A surface that mixes charged side chains, nonpolar patches and a serine-rich loop poses an awkward chemical problem. A binder has to cover the greasy parts while giving any polar group it buries a partner to replace the water it loses. Here that surface belongs to a response regulator from Myxococcia, possibly one domain of the protein, and the binder is a nanobody. All complexes are modeled, and all binding outcomes are predicted from those models rather than measured.

Target sequence: MPTTSDSSCSVLVVEDAVSAGSTLARLLREDGYEVEVVLDGEAAMHRLARAPTPDVLVTDYRLPRADGLEVATFGRRLHPDLGVVMVTSYPEVIARIAPRADVPTVMLSKPLIYAELTRVLEAMSARLLAPA

Starting nanobody: QVKLEESGGGSVQTGGSLRLTCAASGRTDIIRIVGWFRQAPGKEREFVSGITVLHGVTGYADSVKGRFTISRDNAKNTVDLQMNSLKPEDTAIYYCAASLKILPRPYTEAYDYWGQGTQVTVSS

Residues are numbered sequentially along each chain, without an antibody numbering scheme. Every substitution is in the nanobody and is made on the baseline, the best design so far. The first baseline is the starting nanobody, which has no reliable placement on the target.

What happens when H55A in CDR2 is combined with P106M in CDR3? Predicted affinity falls. One substitution removes an imidazole ring and the other frees the backbone from proline's constraint, but neither complex is modeled firmly enough to say which matters.

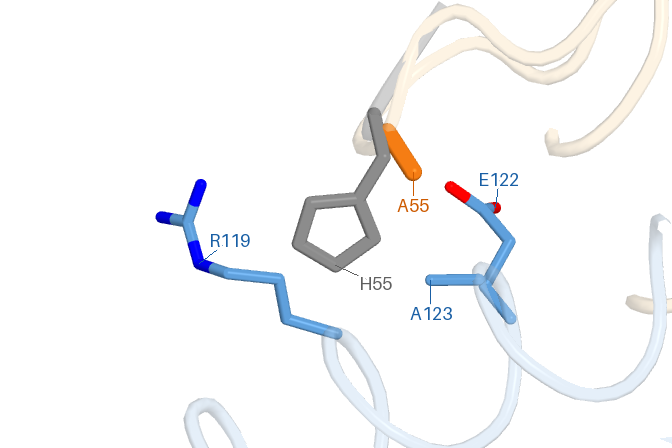
H55A near target Arg119, Glu122 and Ala123, with the old binder overlaid on the new pose, the old side chain gray, the new one orange and target residues blue. Here and below, any dashes link polar atoms that lie close in one sampled model; the discussion ignores those that don't recur across predictions.

How does H55N fare alone? Predicted affinity is lower. Asparagine keeps some of histidine's hydrogen-bonding ability without the ring, but the placement stays uncertain and no contact can be blamed.

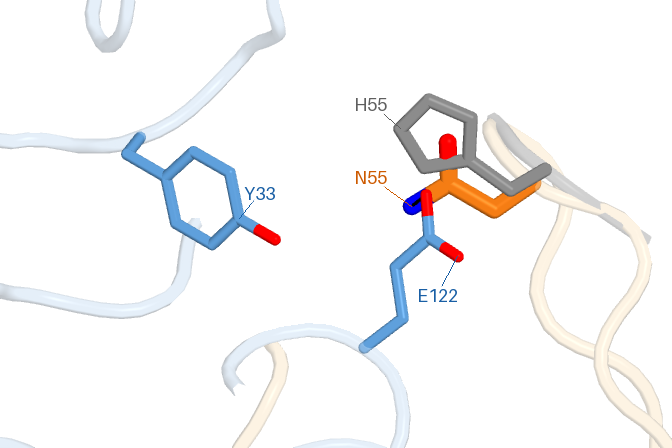
H55N with target Tyr33 and Glu122, the old binder overlaid on the new pose.

What about L100F and R105Q, both in CDR3? Together they lower predicted affinity. The loop gains an aromatic ring and loses a positive charge, with no dependable interface in which to separate the effects.

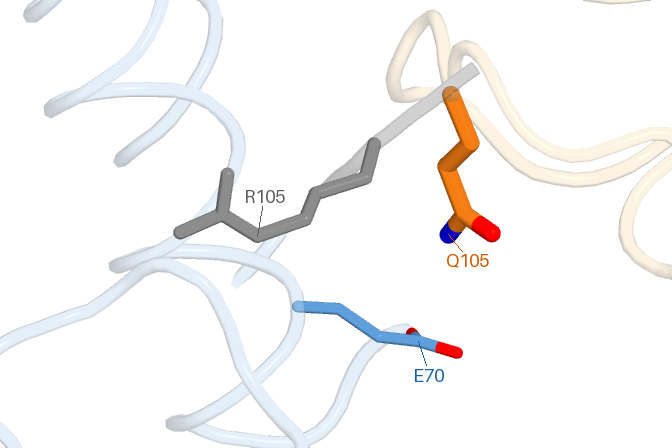
R105Q with target Glu70, the old binder superimposed on the new pose.

Does CDR2 benefit from T52A with G59I? No, predicted affinity falls. A hydroxyl disappears and a flexible glycine becomes bulky and branched, while the nanobody's position remains unresolved.

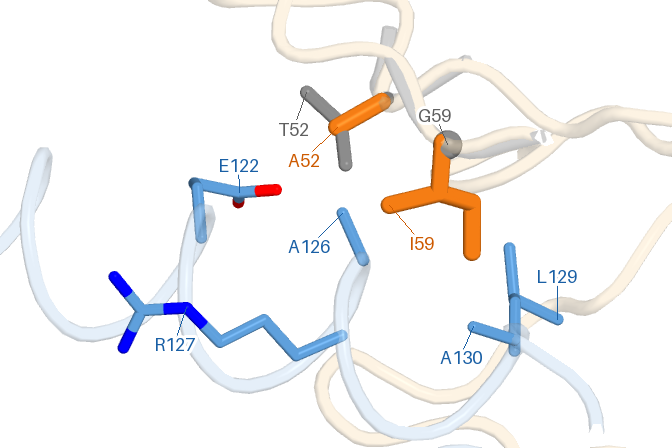
G59I and T52A with target Glu122, Ala126, Arg127, Leu129 and Ala130, the old binder overlaid on the new pose.

What comes of V57W in CDR2 and I102M in CDR3? This design has lower predicted affinity. A large ring and a flexible chain replace the branched side chains, and no credible docking emerges to explain the result.

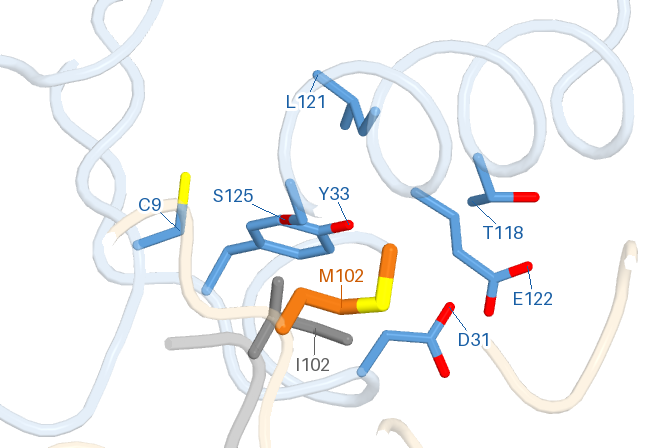
I102M among target residues including Cys9, Tyr33, Leu121 and Ser125.

Does H55Y suit CDR2? Predicted affinity falls. Tyrosine keeps a ring but is longer than histidine and places its polar group differently. With the complex still uncertain, neither difference can be singled out.

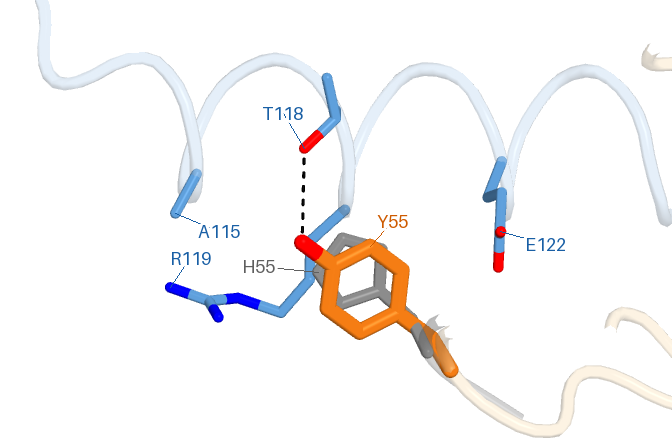
H55Y with target Ala115, Thr118, Arg119 and Glu122.

What does K101R do in CDR3? Predicted affinity is essentially unchanged. The positive charge is conserved and the placement remains doubtful, so the baseline keeps its lysine.

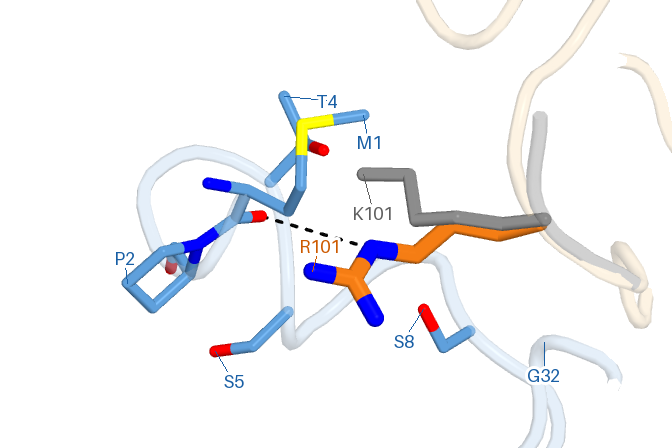
K101R with target Met1, Pro2, Thr4, Ser5, Ser8 and Gly32.

How does R32H in CDR1 work with T52K in CDR2? Predicted affinity is lower. The pair in effect moves a positive charge from one loop to another, and yields no trustworthy contacts.

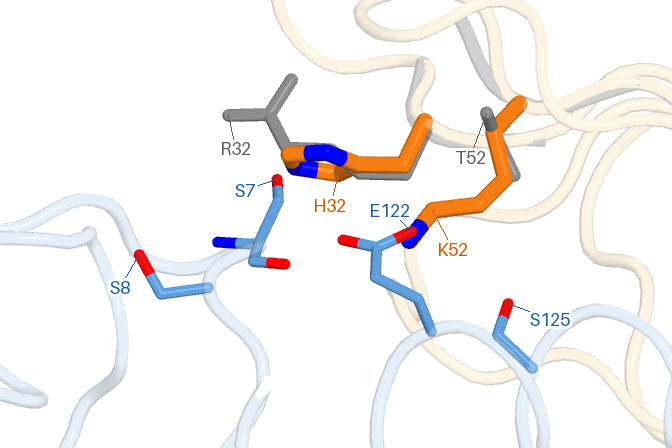
R32H and T52K with target Ser7, Ser8, Glu122 and Ser125, the old binder overlaid on the new pose.

And T52R by itself? Predicted affinity falls. A long, charged side chain seems a poor replacement for this small threonine, though without a settled complex the reason is unknown.

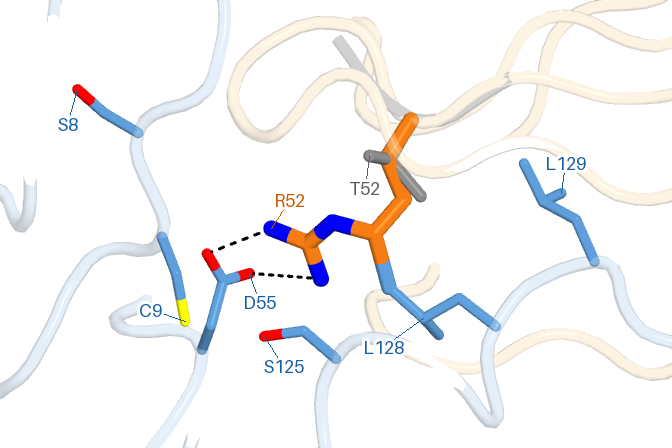
T52R with target residues including Cys9, Asp55, Ser125 and Leu128, the old binder superimposed on the new pose.

What follows from I33L in CDR1 and L54V in CDR2? The result is lower predicted affinity. Both change shape while staying nonpolar, and no reliable contacts account for the decline. The starting nanobody is still the baseline.

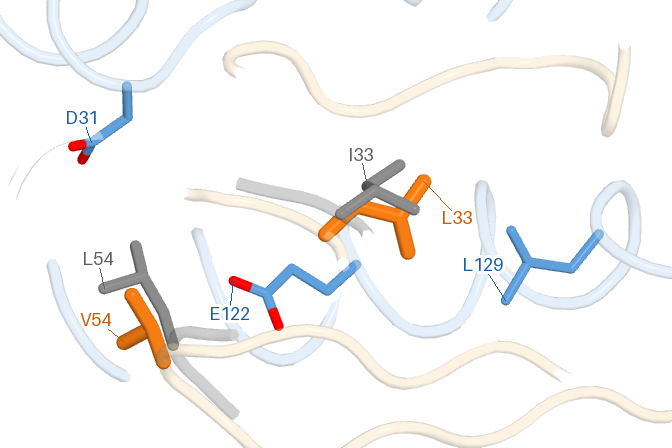
L54V and I33L with target Asp31, Glu122 and Leu129.

What does P104T do in CDR3? Predicted affinity rises sharply, and this design becomes the baseline. The nanobody now has a well-defined place on the target. Its Thr104 forms a backbone-to-backbone hydrogen bond with target Ser7 and packs against target Cys9, Ser125 and Leu128.

Proline has no backbone NH to donate, and its ring restricts the shape of a loop. Threonine lifts both limits, which plausibly lets CDR3 pair with the target's backbone while the small side chain nestles against the nearby helix.

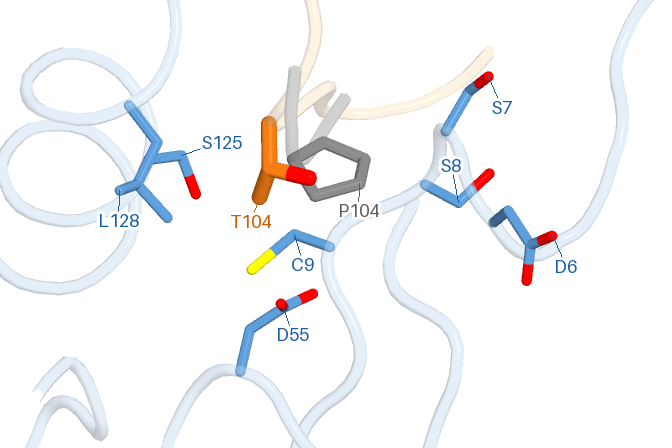
P104T with target Asp6, Ser7, Ser8, Cys9, Asp55, Ser125 and Leu128.

How does this baseline respond to L54I in CDR2 and K101N in CDR3? Predicted affinity falls steeply, and the defined placement is lost. In the baseline, nanobody Leu54 rests against target Asp31, while nanobody Lys101 lies against target Gly32 and forms a salt bridge with target Glu34. Short, neutral asparagine cannot make that salt bridge. This may explain the loss, but the altered branching at position 54 could also contribute.

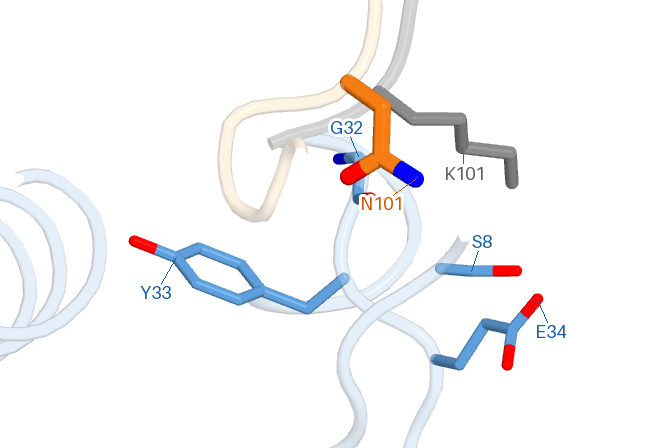
K101N with target Ser8, Gly32, Tyr33 and Glu34.

What if L54R is paired with E109K in CDR3? Predicted affinity is higher, and both substitutions enter the baseline. Where leucine only leaned on target Asp31, Arg54 forms a salt bridge with it. Nanobody Glu109 merely grazed target Met1 and Pro2, whereas Lys109 packs against target Ser5. Both changes make the nanobody more positive, which should suit the site's acidic residues. The salt bridge is an appealing explanation, but neither substitution is tested alone.

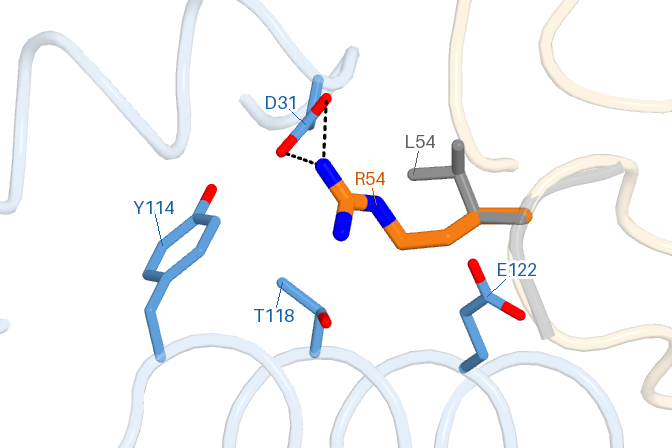
L54R with target Asp31, Tyr114, Thr118 and Glu122.

What is the effect of H55T in CDR2 with R105W in CDR3? Predicted affinity is much lower, and the complex can no longer be modeled with confidence. In the baseline, nanobody His55 lies along a target helix, touching Ala115, Thr118, Arg119 and Glu122. It hydrogen-bonds to Thr118 and to the backbone of Arg119, and its own backbone bonds to Glu122. Threonine is probably too short to reproduce this network. However, nanobody Arg105, which packs against target Ser7, gives way to a bulky ring at the same time, so the blame cannot be divided.

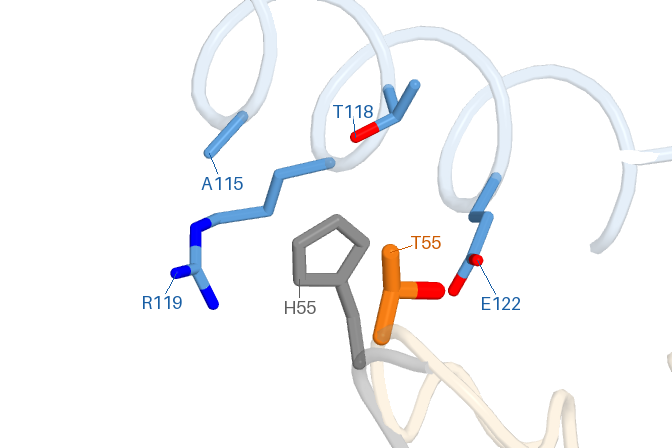
H55T with target Ala115, Thr118, Arg119 and Glu122, the variant overlaid on the earlier design's pose.

How do R54H and T104S fare together? Predicted affinity falls. Histidine, shorter than arginine and mostly neutral, loses the salt bridge and only brushes target Asp31 and Glu122. Next door, nanobody His55 loses contact with target Ala115.

Nanobody Ser104 keeps the backbone pairing with target Ser7 and still touches target Cys9 and Leu128. Its other hydrogen bond shifts from the backbone of target Ser7 to that of Ser8, and it gains one to target Asp55, but threonine's packing against Ser125 is gone. The lost charge pair, the missing methyl group or both may be responsible.

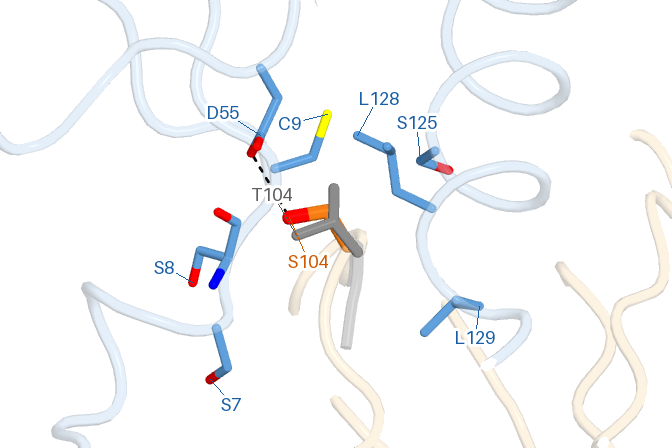
T104S with target Ser7, Ser8, Cys9, Asp55, Ser125, Leu128 and Leu129.

What about L103I and R105Y, on either side of nanobody Thr104? Predicted affinity falls a long way. Ile103 touches target Ser7 just as leucine did, while Tyr105 trades arginine's packing on that serine for glancing contacts with target Ser7, Leu128 and Leu129. These modest changes do not explain so large a loss, and either substitution could be behind it.

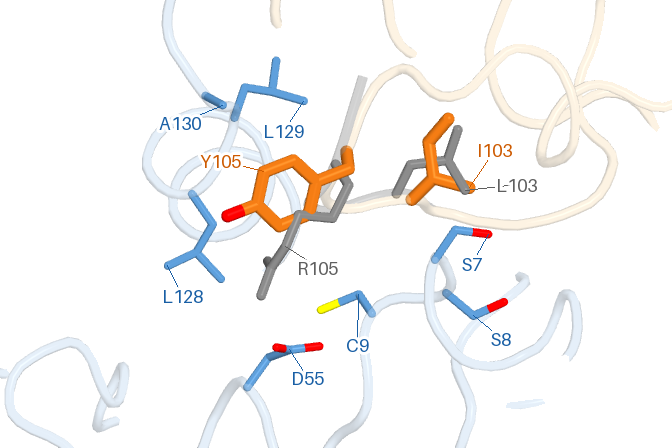
L103I and R105Y with target residues including Ser7, Ser8, Leu128 and Leu129.

What does L103F do on its own? Predicted affinity is far lower. Phenylalanine keeps leucine's contact with target Ser7 and also reaches target Leu129, and nanobody Val57 gains contacts with target Ala123 and Ala126. Meanwhile, nanobody Ile102 loses its packing on target Cys9, and nanobody His55 leaves target Ala115. The ring may shift the binder away from a better fit, so that the added contacts come at the expense of existing ones. Leucine stays.

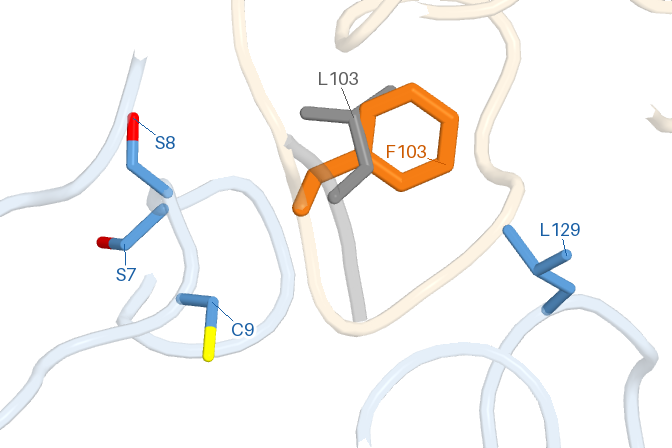
L103F with target Ser7, Ser8, Cys9 and Leu129.

The best design overall carries P104T, L54R and E109K. Its predicted affinity is far higher than the starting nanobody's, and its interface is modeled with confidence.

Final nanobody: QVKLEESGGGSVQTGGSLRLTCAASGRTDIIRIVGWFRQAPGKEREFVSGITVRHGVTGYADSVKGRFTISRDNAKNTVDLQMNSLKPEDTAIYYCAASLKILTRPYTKAYDYWGQGTQVTVSS

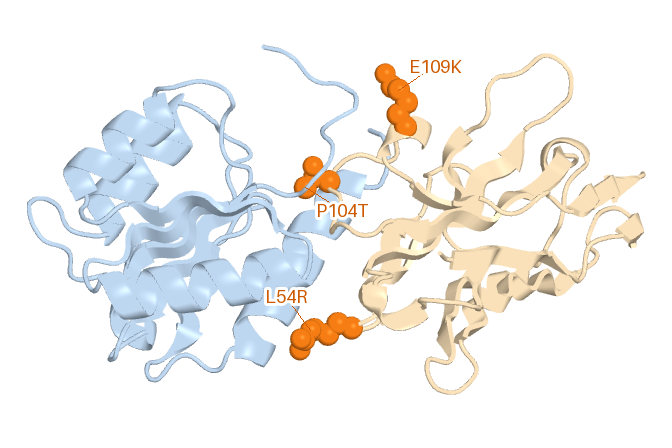
The whole final complex, with the target pale blue, the binder pale orange and the side chains that differ from the start as orange spheres.

What does this target want from a binder? The predictions favor, above all, a CDR3 that can pair with exposed target backbone. Nanobody Ile102 makes backbone hydrogen bonds with target Cys9 and Gly32 and packs against Tyr33. Position 104 bonds to target Ser7 and suits a small residue with a free backbone NH, with threonine the best-supported choice. Between them, leucine is favored at 103. Nearby, nanobody Pro106 and framework Phe47 supply nonpolar cover for target Leu129.

On the helical side, the models favor histidine at nanobody position 55 for its combined packing and hydrogen bonding, with nanobody Thr52 hydrogen-bonding to target Glu122 and nanobody Val57 packing against it. Long, positive side chains appear to suit the rest of the rim: nanobody Arg54 and Arg32 at target Asp31, Lys101 at target Gly32, Arg105 at target Ser7 and Lys109 at target Ser5. The evidence for most of these comes from paired substitutions.

The predictions argue most clearly against proline at 104 and phenylalanine at 103. More tentatively, they discourage replacing His55 or Thr52, removing the charge at 54 or 101, and putting an aromatic ring at 105.